# Designing a nanobody against an AsnC family protein

The target is an AsnC family protein from Rhodobacterales, possibly a single domain of it.

Target sequence: MRATFVQLRCKPGQTYKVAEQIMLKELHSELYSTSGDWDLLIKLYIPEDQDIGKFINEMLVDVAGVERSLTTLTFKAF

Starting nanobody, numbered sequentially along the chain: QVQLAESGGGLVQAGGSLRLSCAASGRSSDFDAMGWFRQAPGKERDFVAGINLVDGSTYYADSVKGRFTITRDNYKNTLYLQMDSLKPEDTAVYYCKGATIDERRFTTSYVWGQGTLVTVSS

The predicted pose of the binder on its target:
């Protein structure tokens, strides 16, 4: 399994509601609120037999309050 | 920039049916996912139905399973929501949502329509 990171930009005032929805899915290994242009940072371990784009789309399909997401793939852990 | 426009809302009696449409227009109309949400007065915007436009998988809120059907027209880039067996609690403003993905930048932007009102009378 490879680590994949997803950053979310949420509608103003919606960050903790979005975080609660993500926590209930129990798909993440870590979830943080962050400063700057992004509001949440999600660390995922996605099974190698699953399409990463599909996994993230399914995780977010029923979540209101997200304006943008950014996916960062990883190649090697040190 | 892409825009979404909903249509097909209106007044219907309980037990009736409506079909909502969501048309995409603008610079880029390639969506990887689309869906419907609704917002009743005084409530938060709730998920209704979604579709993955790459593989066709569909998702429904428990409250609408078996009554609502989400479909797409691949040629017109139009999303539909067939709503059958409507109940007064389905009364809400219905919003279309799209996810546009820039695969080279790995970013997704979420686009919303302006909404269409559905009123279900008893």
């Amino acid at each position: 399994m490879r680590a994949t990171f997803v950053q979310l930009r949420c509608k103003p005032g919606q960050t903790y509601k979005v975080a609660e929805q993500i926590m209930l899915k129990e798909l993440h290994s870590e979830l943080y609120s962050t400063s700057g242009d992004w509001d949440l940072l999600i660390k995922l371990y996605i099974p190698e037999d699953q399409d990463i784009g599909k996994f993230i789309n399914e995780m977010l399909v029923d979540v209101a309050g997200v304006e943008r997401s950014l996916t960062t793939l990883t190649f090697k852990a040190f | 920039q892409v825009q979404l426009a909903e249509s097909g809302g209106g007044l219907v009696q309980a037990g009736g049916s409506l079909r909502l449409s969501c048309a995409a227009s603008g610079r880029s109309s390639d969506f990887d996912a689309m869906g419907w949400f609704r917002q009743a007065p005084g409530k938060e915007r709730d998920f209704v139905a979604g579709i993955n436009l790459v593989d066709g998988s569909t998702y429904y809120a428990d409250s609408v399973k078996g009554r609502f059907t989400i479909t797409r027209d691949n040629y017109k880039n139009t999303l539909y929501l067939q709503m059958d067996s409507l109940k007064p609690e389905d009364t809400a403003v219905y919003y279309c949502k799209g996810a546009t993905i820039d695969e080279r930048r790995f970013t997704t932007s979420y686009v919303w329509g302006q909404g269409t009102l559905v009123t279900v009378s008893s």

All structures and binding effects here come from computation, not from experiment.

## Aspartate in place of Ser109

Does this CDR3 change make the binder less effective? No, it is predicted to be far more effective. The starting design has no reliable docked position, but this candidate settles on the target, with Asp109 lying against the target's Arg68 in a salt bridge. That charge pair plausibly anchors the loop, and the candidate becomes the running best.

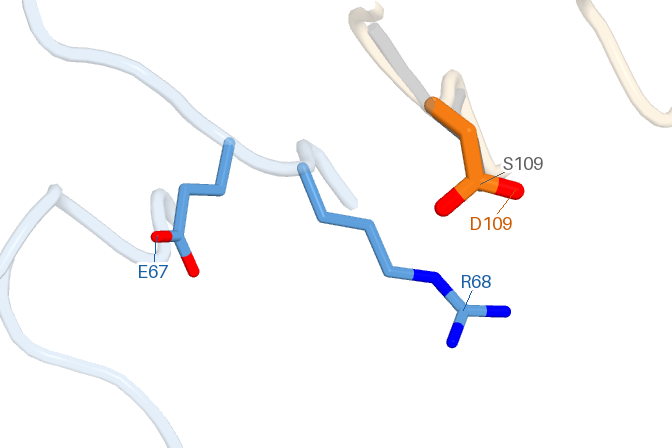
Aspartate in place of Ser109, near the target's Glu67 and Arg68, with the old side chain gray, the new one orange and target residues blue. Only one of the repeated predictions is pictured each time, with dashes for its possible hydrogen bonds; the text follows the consensus of the predictions, so the two can differ.

## Lysine in place of Gly50, leucine in place of Phe106, phenylalanine in place of Tyr110

Is this candidate a stronger or weaker binder than the running best? Much weaker, by prediction, with no dependable binding position. Gly50 in CDR2 only grazes the target's Val61, and lysine may not fit there. In CDR3, Phe106 rests on the target's Thr71 and Leu73, and Tyr110 on Val66, Glu67 and Arg68. Any of the changes could be responsible, and none is kept.

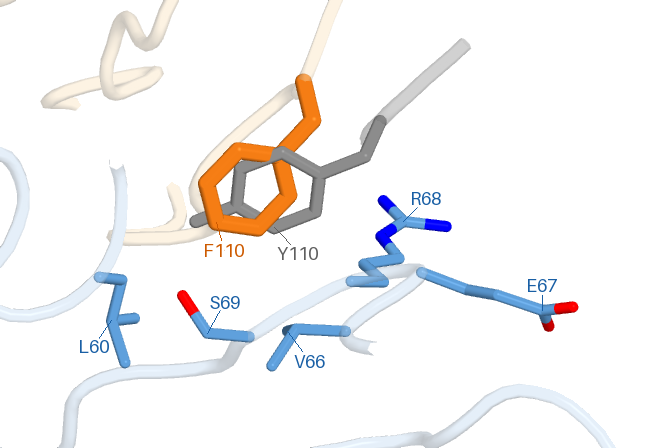
Phenylalanine in place of Tyr110, with the target's Leu60 and Val66 through Ser69.

## Leucine in place of Ser57, leucine in place of Lys97, arginine in place of Asp109

Which word fits this candidate's predicted binding, stronger or weaker? Weaker by far, and it no longer docks convincingly. Ser57 in CDR2 contributes little contact, but Lys97 in CDR3 hydrogen-bonds to the backbone of the target's Leu60 and Val63, which a leucine side chain cannot do. Arginine at 109 would also face the like-charged target Arg68. Either could explain the loss, and the running best stands.

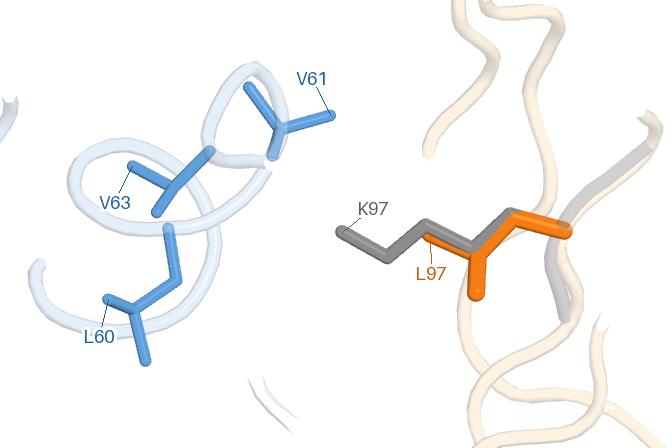
Leucine in place of Lys97, laid onto the earlier pose beside the target's Leu60, Val61 and Val63.

## Leucine in place of Asn52

Does this CDR2 change give a tighter hold on the target? Seemingly yes, much tighter in the prediction. Asn52 only brushes the target's Asn57, whereas leucine nestles among Lys54, Asn57, Glu58 and Val61 on a target helix. The binder's Ala33 also reaches Asn57, and its Val54 and Asp55 reach Lys54, although Asp109 sits less snugly on Arg68.

Even charged side chains have hydrocarbon stems, and leucine probably profits from covering them. This candidate is the new running best.

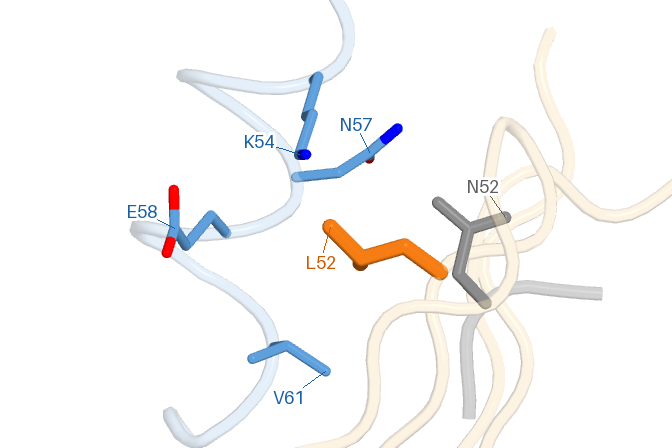
Leucine in place of Asn52, with the target's Lys54, Asn57, Glu58 and Val61.

## Glycine in place of Asp32, lysine in place of Ser57, isoleucine in place of Tyr110

Do these changes render the binder less effective? No, it is computed to be about equally effective. Position 32 in CDR1 skims the target's Asn57 either way, while Lys57 gains a salt bridge to the target's Glu58. Ile110 keeps tyrosine's contacts with the target's Val66 and Glu67, including the backbone hydrogen bond to Glu67, but gives up Arg68 and Ser69. The binder's Asp109 and Thr108 take up those two, while its Asp55 eases off Lys54. Gains and losses may cancel, and the changes are set aside.

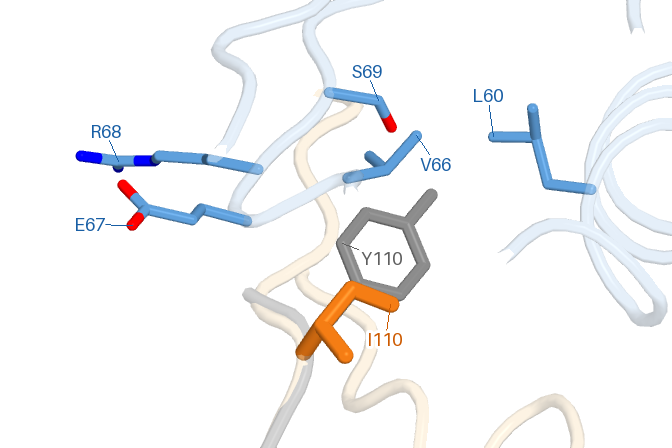
Isoleucine in place of Tyr110, with the target's Leu60 and Val66 through Ser69.

## Glutamate in place of Tyr110

Does this candidate bind more strongly or more weakly than the running best? Far more weakly, the prediction says, with no trustworthy docking. Tyrosine lies along the target from Val66 to Ser69. Since the previous candidate tolerates isoleucine, the need seems to be for nonpolar bulk more than for a ring. Glutamate brings a negative charge beside the target's Val66 and Glu67, so tyrosine stays.

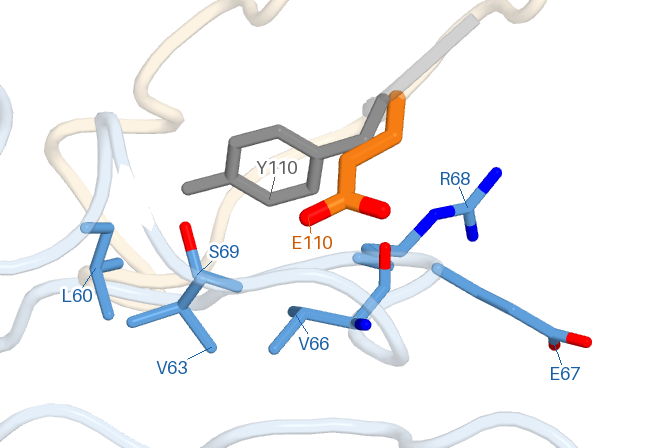
Glutamate in place of Tyr110, laid onto the earlier pose near the target's Leu60, Val63 and Val66 through Ser69.

## Asparagine in place of Tyr59

Stronger or weaker: which describes binding after this CDR2 change? Weaker, as modelled. Tyr59 hydrogen-bonds to the target's Glu58 and leans on both it and Val61. Asparagine only just reaches Val61 and Asp62, and the binder's Asp55 loses close contact with Lys54. The short amide seems unable to supply the ring's reach and surface, and it is dropped.

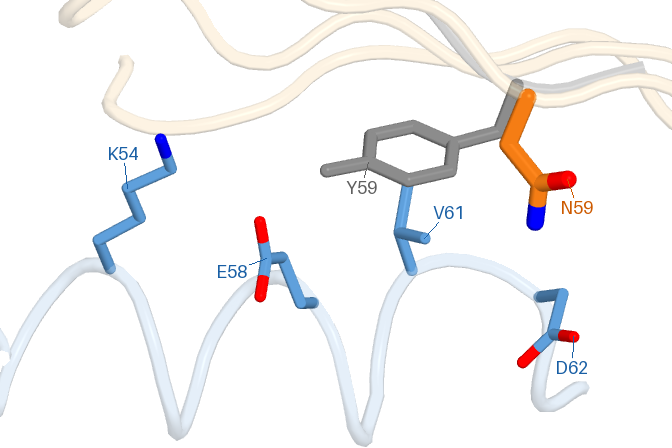
Asparagine in place of Tyr59, with the target's Lys54, Glu58, Val61 and Asp62.

## Phenylalanine in place of Ser57

Does this candidate hold the target more tightly? Seemingly not; its predicted grip loosens. The ring rests on the target's Lys54, which serine hardly meets, but the binder's Ala33 loses the target's Asn57. The contacts do not clearly explain why this trade is unfavorable. Serine stays.

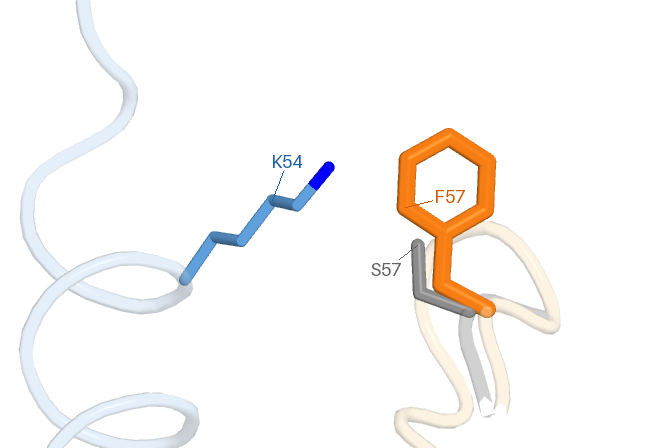
Phenylalanine in place of Ser57, beside the target's Lys54.

## Glutamate in place of Asp32

Does this CDR1 change leave the binder less effective? No, it is expected to bind about as well. The longer side chain turns a glancing contact with the target's Asn57 into a hydrogen bond. Such a bond may gain little over one made with water, and the running best is unchanged.

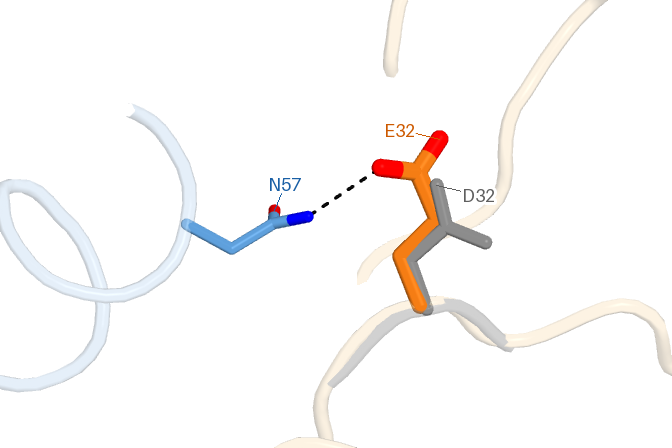
Glutamate in place of Asp32, beside the target's Asn57.

## Proline in place of Thr107

Is this a stronger or weaker binder than the running best? It is predicted to be much weaker and finds no convincing place on the target. Thr107 lies against the target's Leu70, within a CDR3 stretch that hydrogen-bonds to a target strand, backbone to backbone. Proline restricts the backbone and lacks an amide hydrogen, so it probably disrupts that pairing. Threonine is retained.

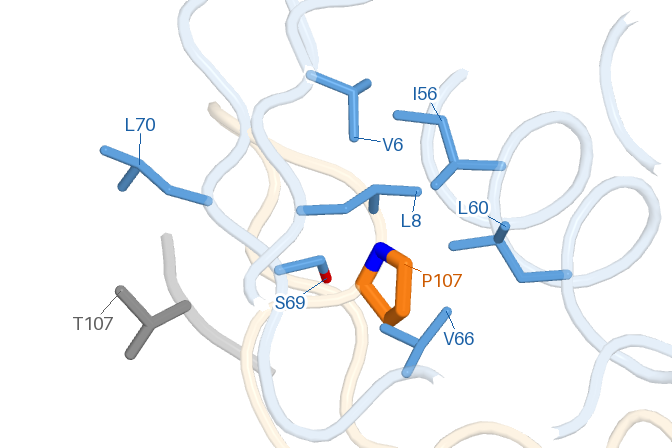
Proline in place of Thr107, laid onto the earlier pose near the target's Val6, Leu8, Ile56, Leu60, Val66, Ser69 and Leu70.

## Glutamate in place of Leu52

Which word suits binding here, stronger or weaker? Weaker, by a wide predicted margin. Glutamate forms a salt bridge with the target's Lys54, but it sits near the like-charged Glu58 and surrenders leucine's snug fit against the helix. The supporting contacts of the binder's Ala33, Val54 and Asp55 go too. Closer contact between CDR3 and the target's Arg68 does not compensate. This spot appears to value nonpolar surface above a charge pair, and leucine stays.

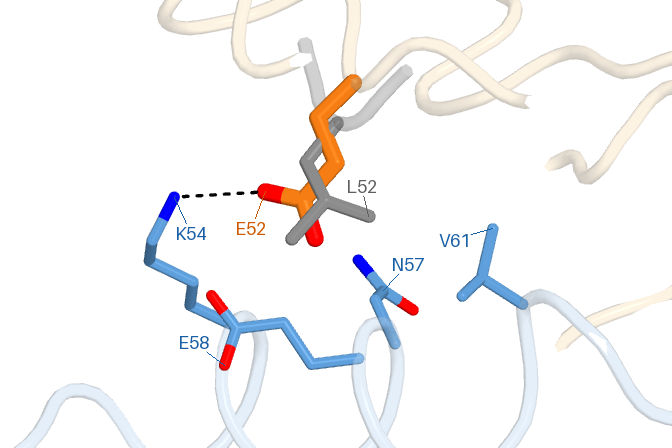
Glutamate in place of Leu52, with the target's Lys54, Asn57, Glu58 and Val61.

## Leucine in place of Val54, proline in place of Ser57, arginine in place of Tyr59

Do these CDR2 changes tighten the hold? Seemingly not; the modelled grip loosens greatly. The binder's Val54 rests on the target's Lys54, but neither Leu54 nor Pro57 keeps a lasting contact. Arg59 still meets the target's Val61, bonds to Glu58's backbone and pairs with Asp62, yet it also approaches the positive Lys25.

The binder's Leu52 slips off Lys54 and Asn57, suggesting that the loop has shifted, despite added contacts with the target's Arg68 and Lys11 elsewhere. No single change can be blamed, and all are discarded.

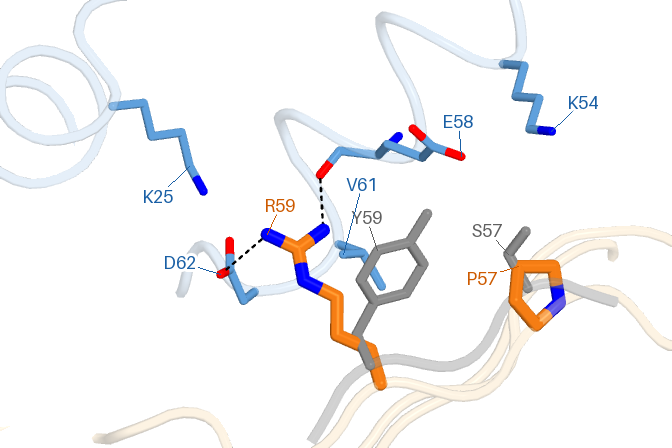
Arginine in place of Tyr59 and proline in place of Ser57, with the target's Lys25, Lys54, Glu58, Val61 and Asp62.

## Alanine in place of Leu52, aspartate in place of Ser57, lysine in place of Arg105

Is the binder less effective with these changes? Yes, far less effective by prediction. Ala52 retains only a faint touch on the target's Asn57, and the binder's Ala33, Val54 and Asp55 lose their close contacts with the helix. Asp57 pairs with the target's Lys54 but lies near its negative Glu58. Position 105 in CDR3 grazes the target's Leu70 either way. Losing leucine is the likeliest cause, though it is not isolated here, and the running best holds.

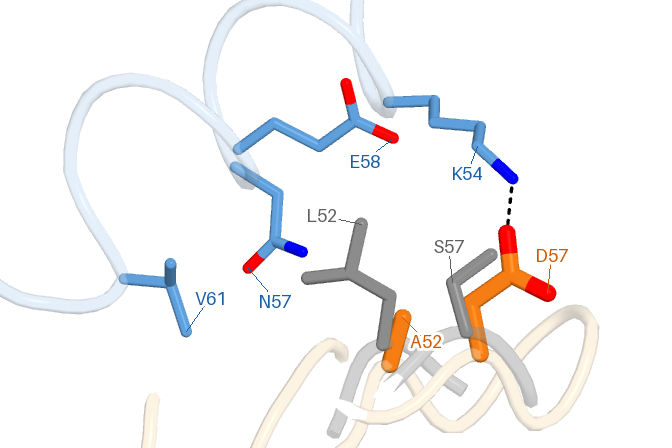
Alanine in place of Leu52 and aspartate in place of Ser57, with the target's Lys54, Asn57, Glu58 and Val61.

## Aspartate in place of Phe106

Is this candidate stronger or weaker than the running best? Much weaker in the computation, with no well-defined complex. Phe106 covers the target's Thr71 and Leu73 while its backbone bonds to that of Thr71. Aspartate could in principle make the same bond, so the likely problem is a small charged group where a large nonpolar one fits. Phenylalanine remains.

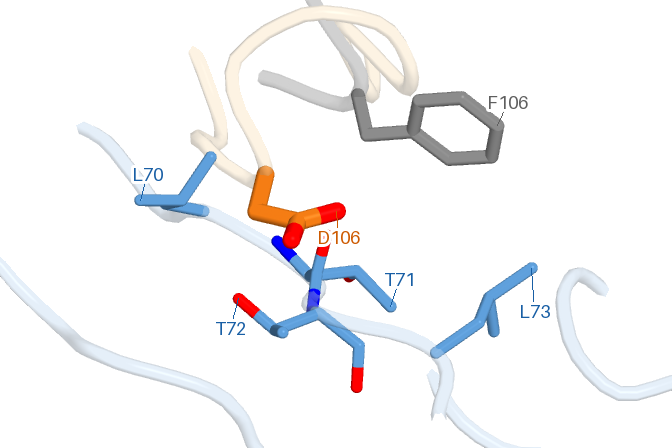
Aspartate in place of Phe106, laid onto the earlier pose beside the target's Leu70 through Leu73.

## Lysine in place of Ser57, tryptophan in place of Ile101, isoleucine in place of Tyr110

Should this candidate's binding be called stronger or weaker? Stronger, according to the prediction. Ile101 in CDR3 has no lasting contact, whereas tryptophan spreads over the target's Ile52, Gly53 and Ile56, and the binder's Phe106 now reaches Ile52 too. As before, Lys57 pairs with the target's Glu58, Ile110 holds Val66 and Glu67, and the binder's Thr108 and Asp109 take up Ser69 and Arg68.

The same lysine and isoleucine bring no net gain alongside Gly32, which points to tryptophan as the likely source of the improvement, although it is never tried alone. All three changes enter the running best.

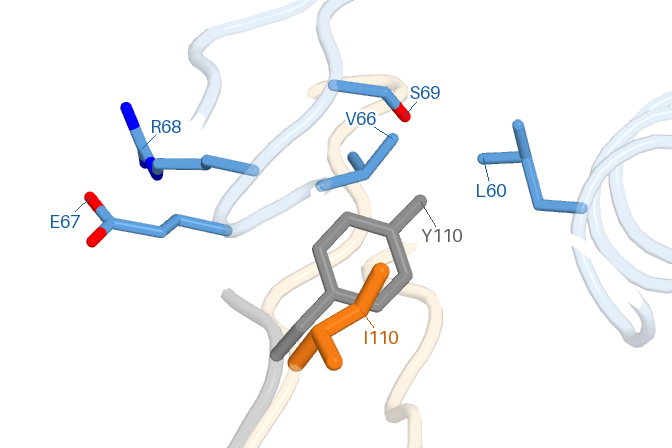
Isoleucine in place of Tyr110, with the target's Leu60 and Val66 through Ser69.

## Alanine in place of Arg105

Does this candidate grip more tightly? Seemingly not; its predicted hold stays similar. Both side chains merely skim the target's Leu70, so arginine probably contributes little. The framework's Trp112 loses contact with the target's Lys11 at no evident cost. The change is not adopted.

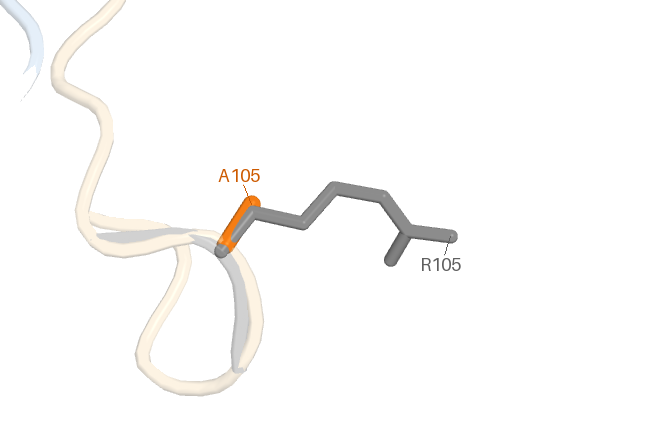
Alanine in place of Arg105, with no target residue close enough to be drawn.

## The final design

The best design overall carries Leu52, Lys57, Trp101, Asp109 and Ile110. It has a confidently modelled interface and is predicted to bind far better than the starting nanobody.

Final sequence: QVQLAESGGGLVQAGGSLRLSCAASGRSSDFDAMGWFRQAPGKERDFVAGILLVDGKTYYADSVKGRFTITRDNYKNTLYLQMDSLKPEDTAVYYCKGATWDERRFTTDIVWGQGTLVTVSS

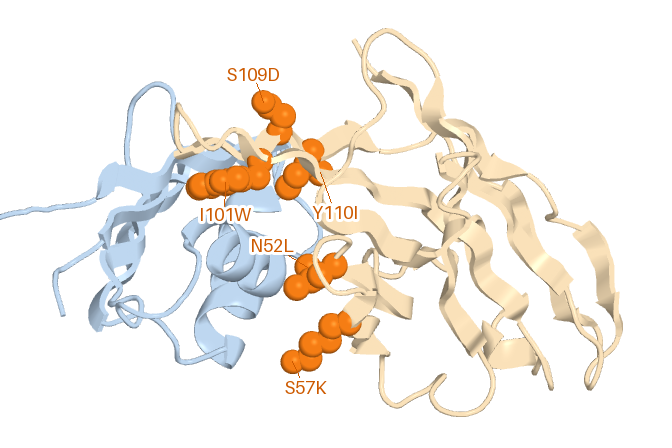
The whole final complex, with the target pale blue, the binder pale orange and side chains that differ from the start as orange spheres.

## What this target asks of a binder

The predictions favor a CDR3 that runs along the target's strand, with backbone hydrogen bonds from binder positions 106, 108 and 110 to Thr71, Ser69 and Glu67. They favor phenylalanine at 106, tyrosine or isoleucine at 110, and aspartate at 109 facing the target's Arg68.

Against the target's helix, they favor leucine at binder position 52, tyrosine at 59 and probably tryptophan at 101. Lysine at 57 pairs with the target's Glu58, though its separate benefit is unproven. Lys97 appears worth keeping for its bonds to the target's backbone. The framework's Phe37, Phe47 and Trp112 cover the target from Val61 to Ala64, and its Glu44 pairs with Lys17, but these positions are untested. Binder positions 32 and 105 look tolerant.

The predictions disfavor acidic side chains at binder positions 52, 106 and 110, proline at 107, asparagine at 59 and phenylalanine at 57. They also caution against trading a close nonpolar fit for a salt bridge, especially where a like charge lies nearby.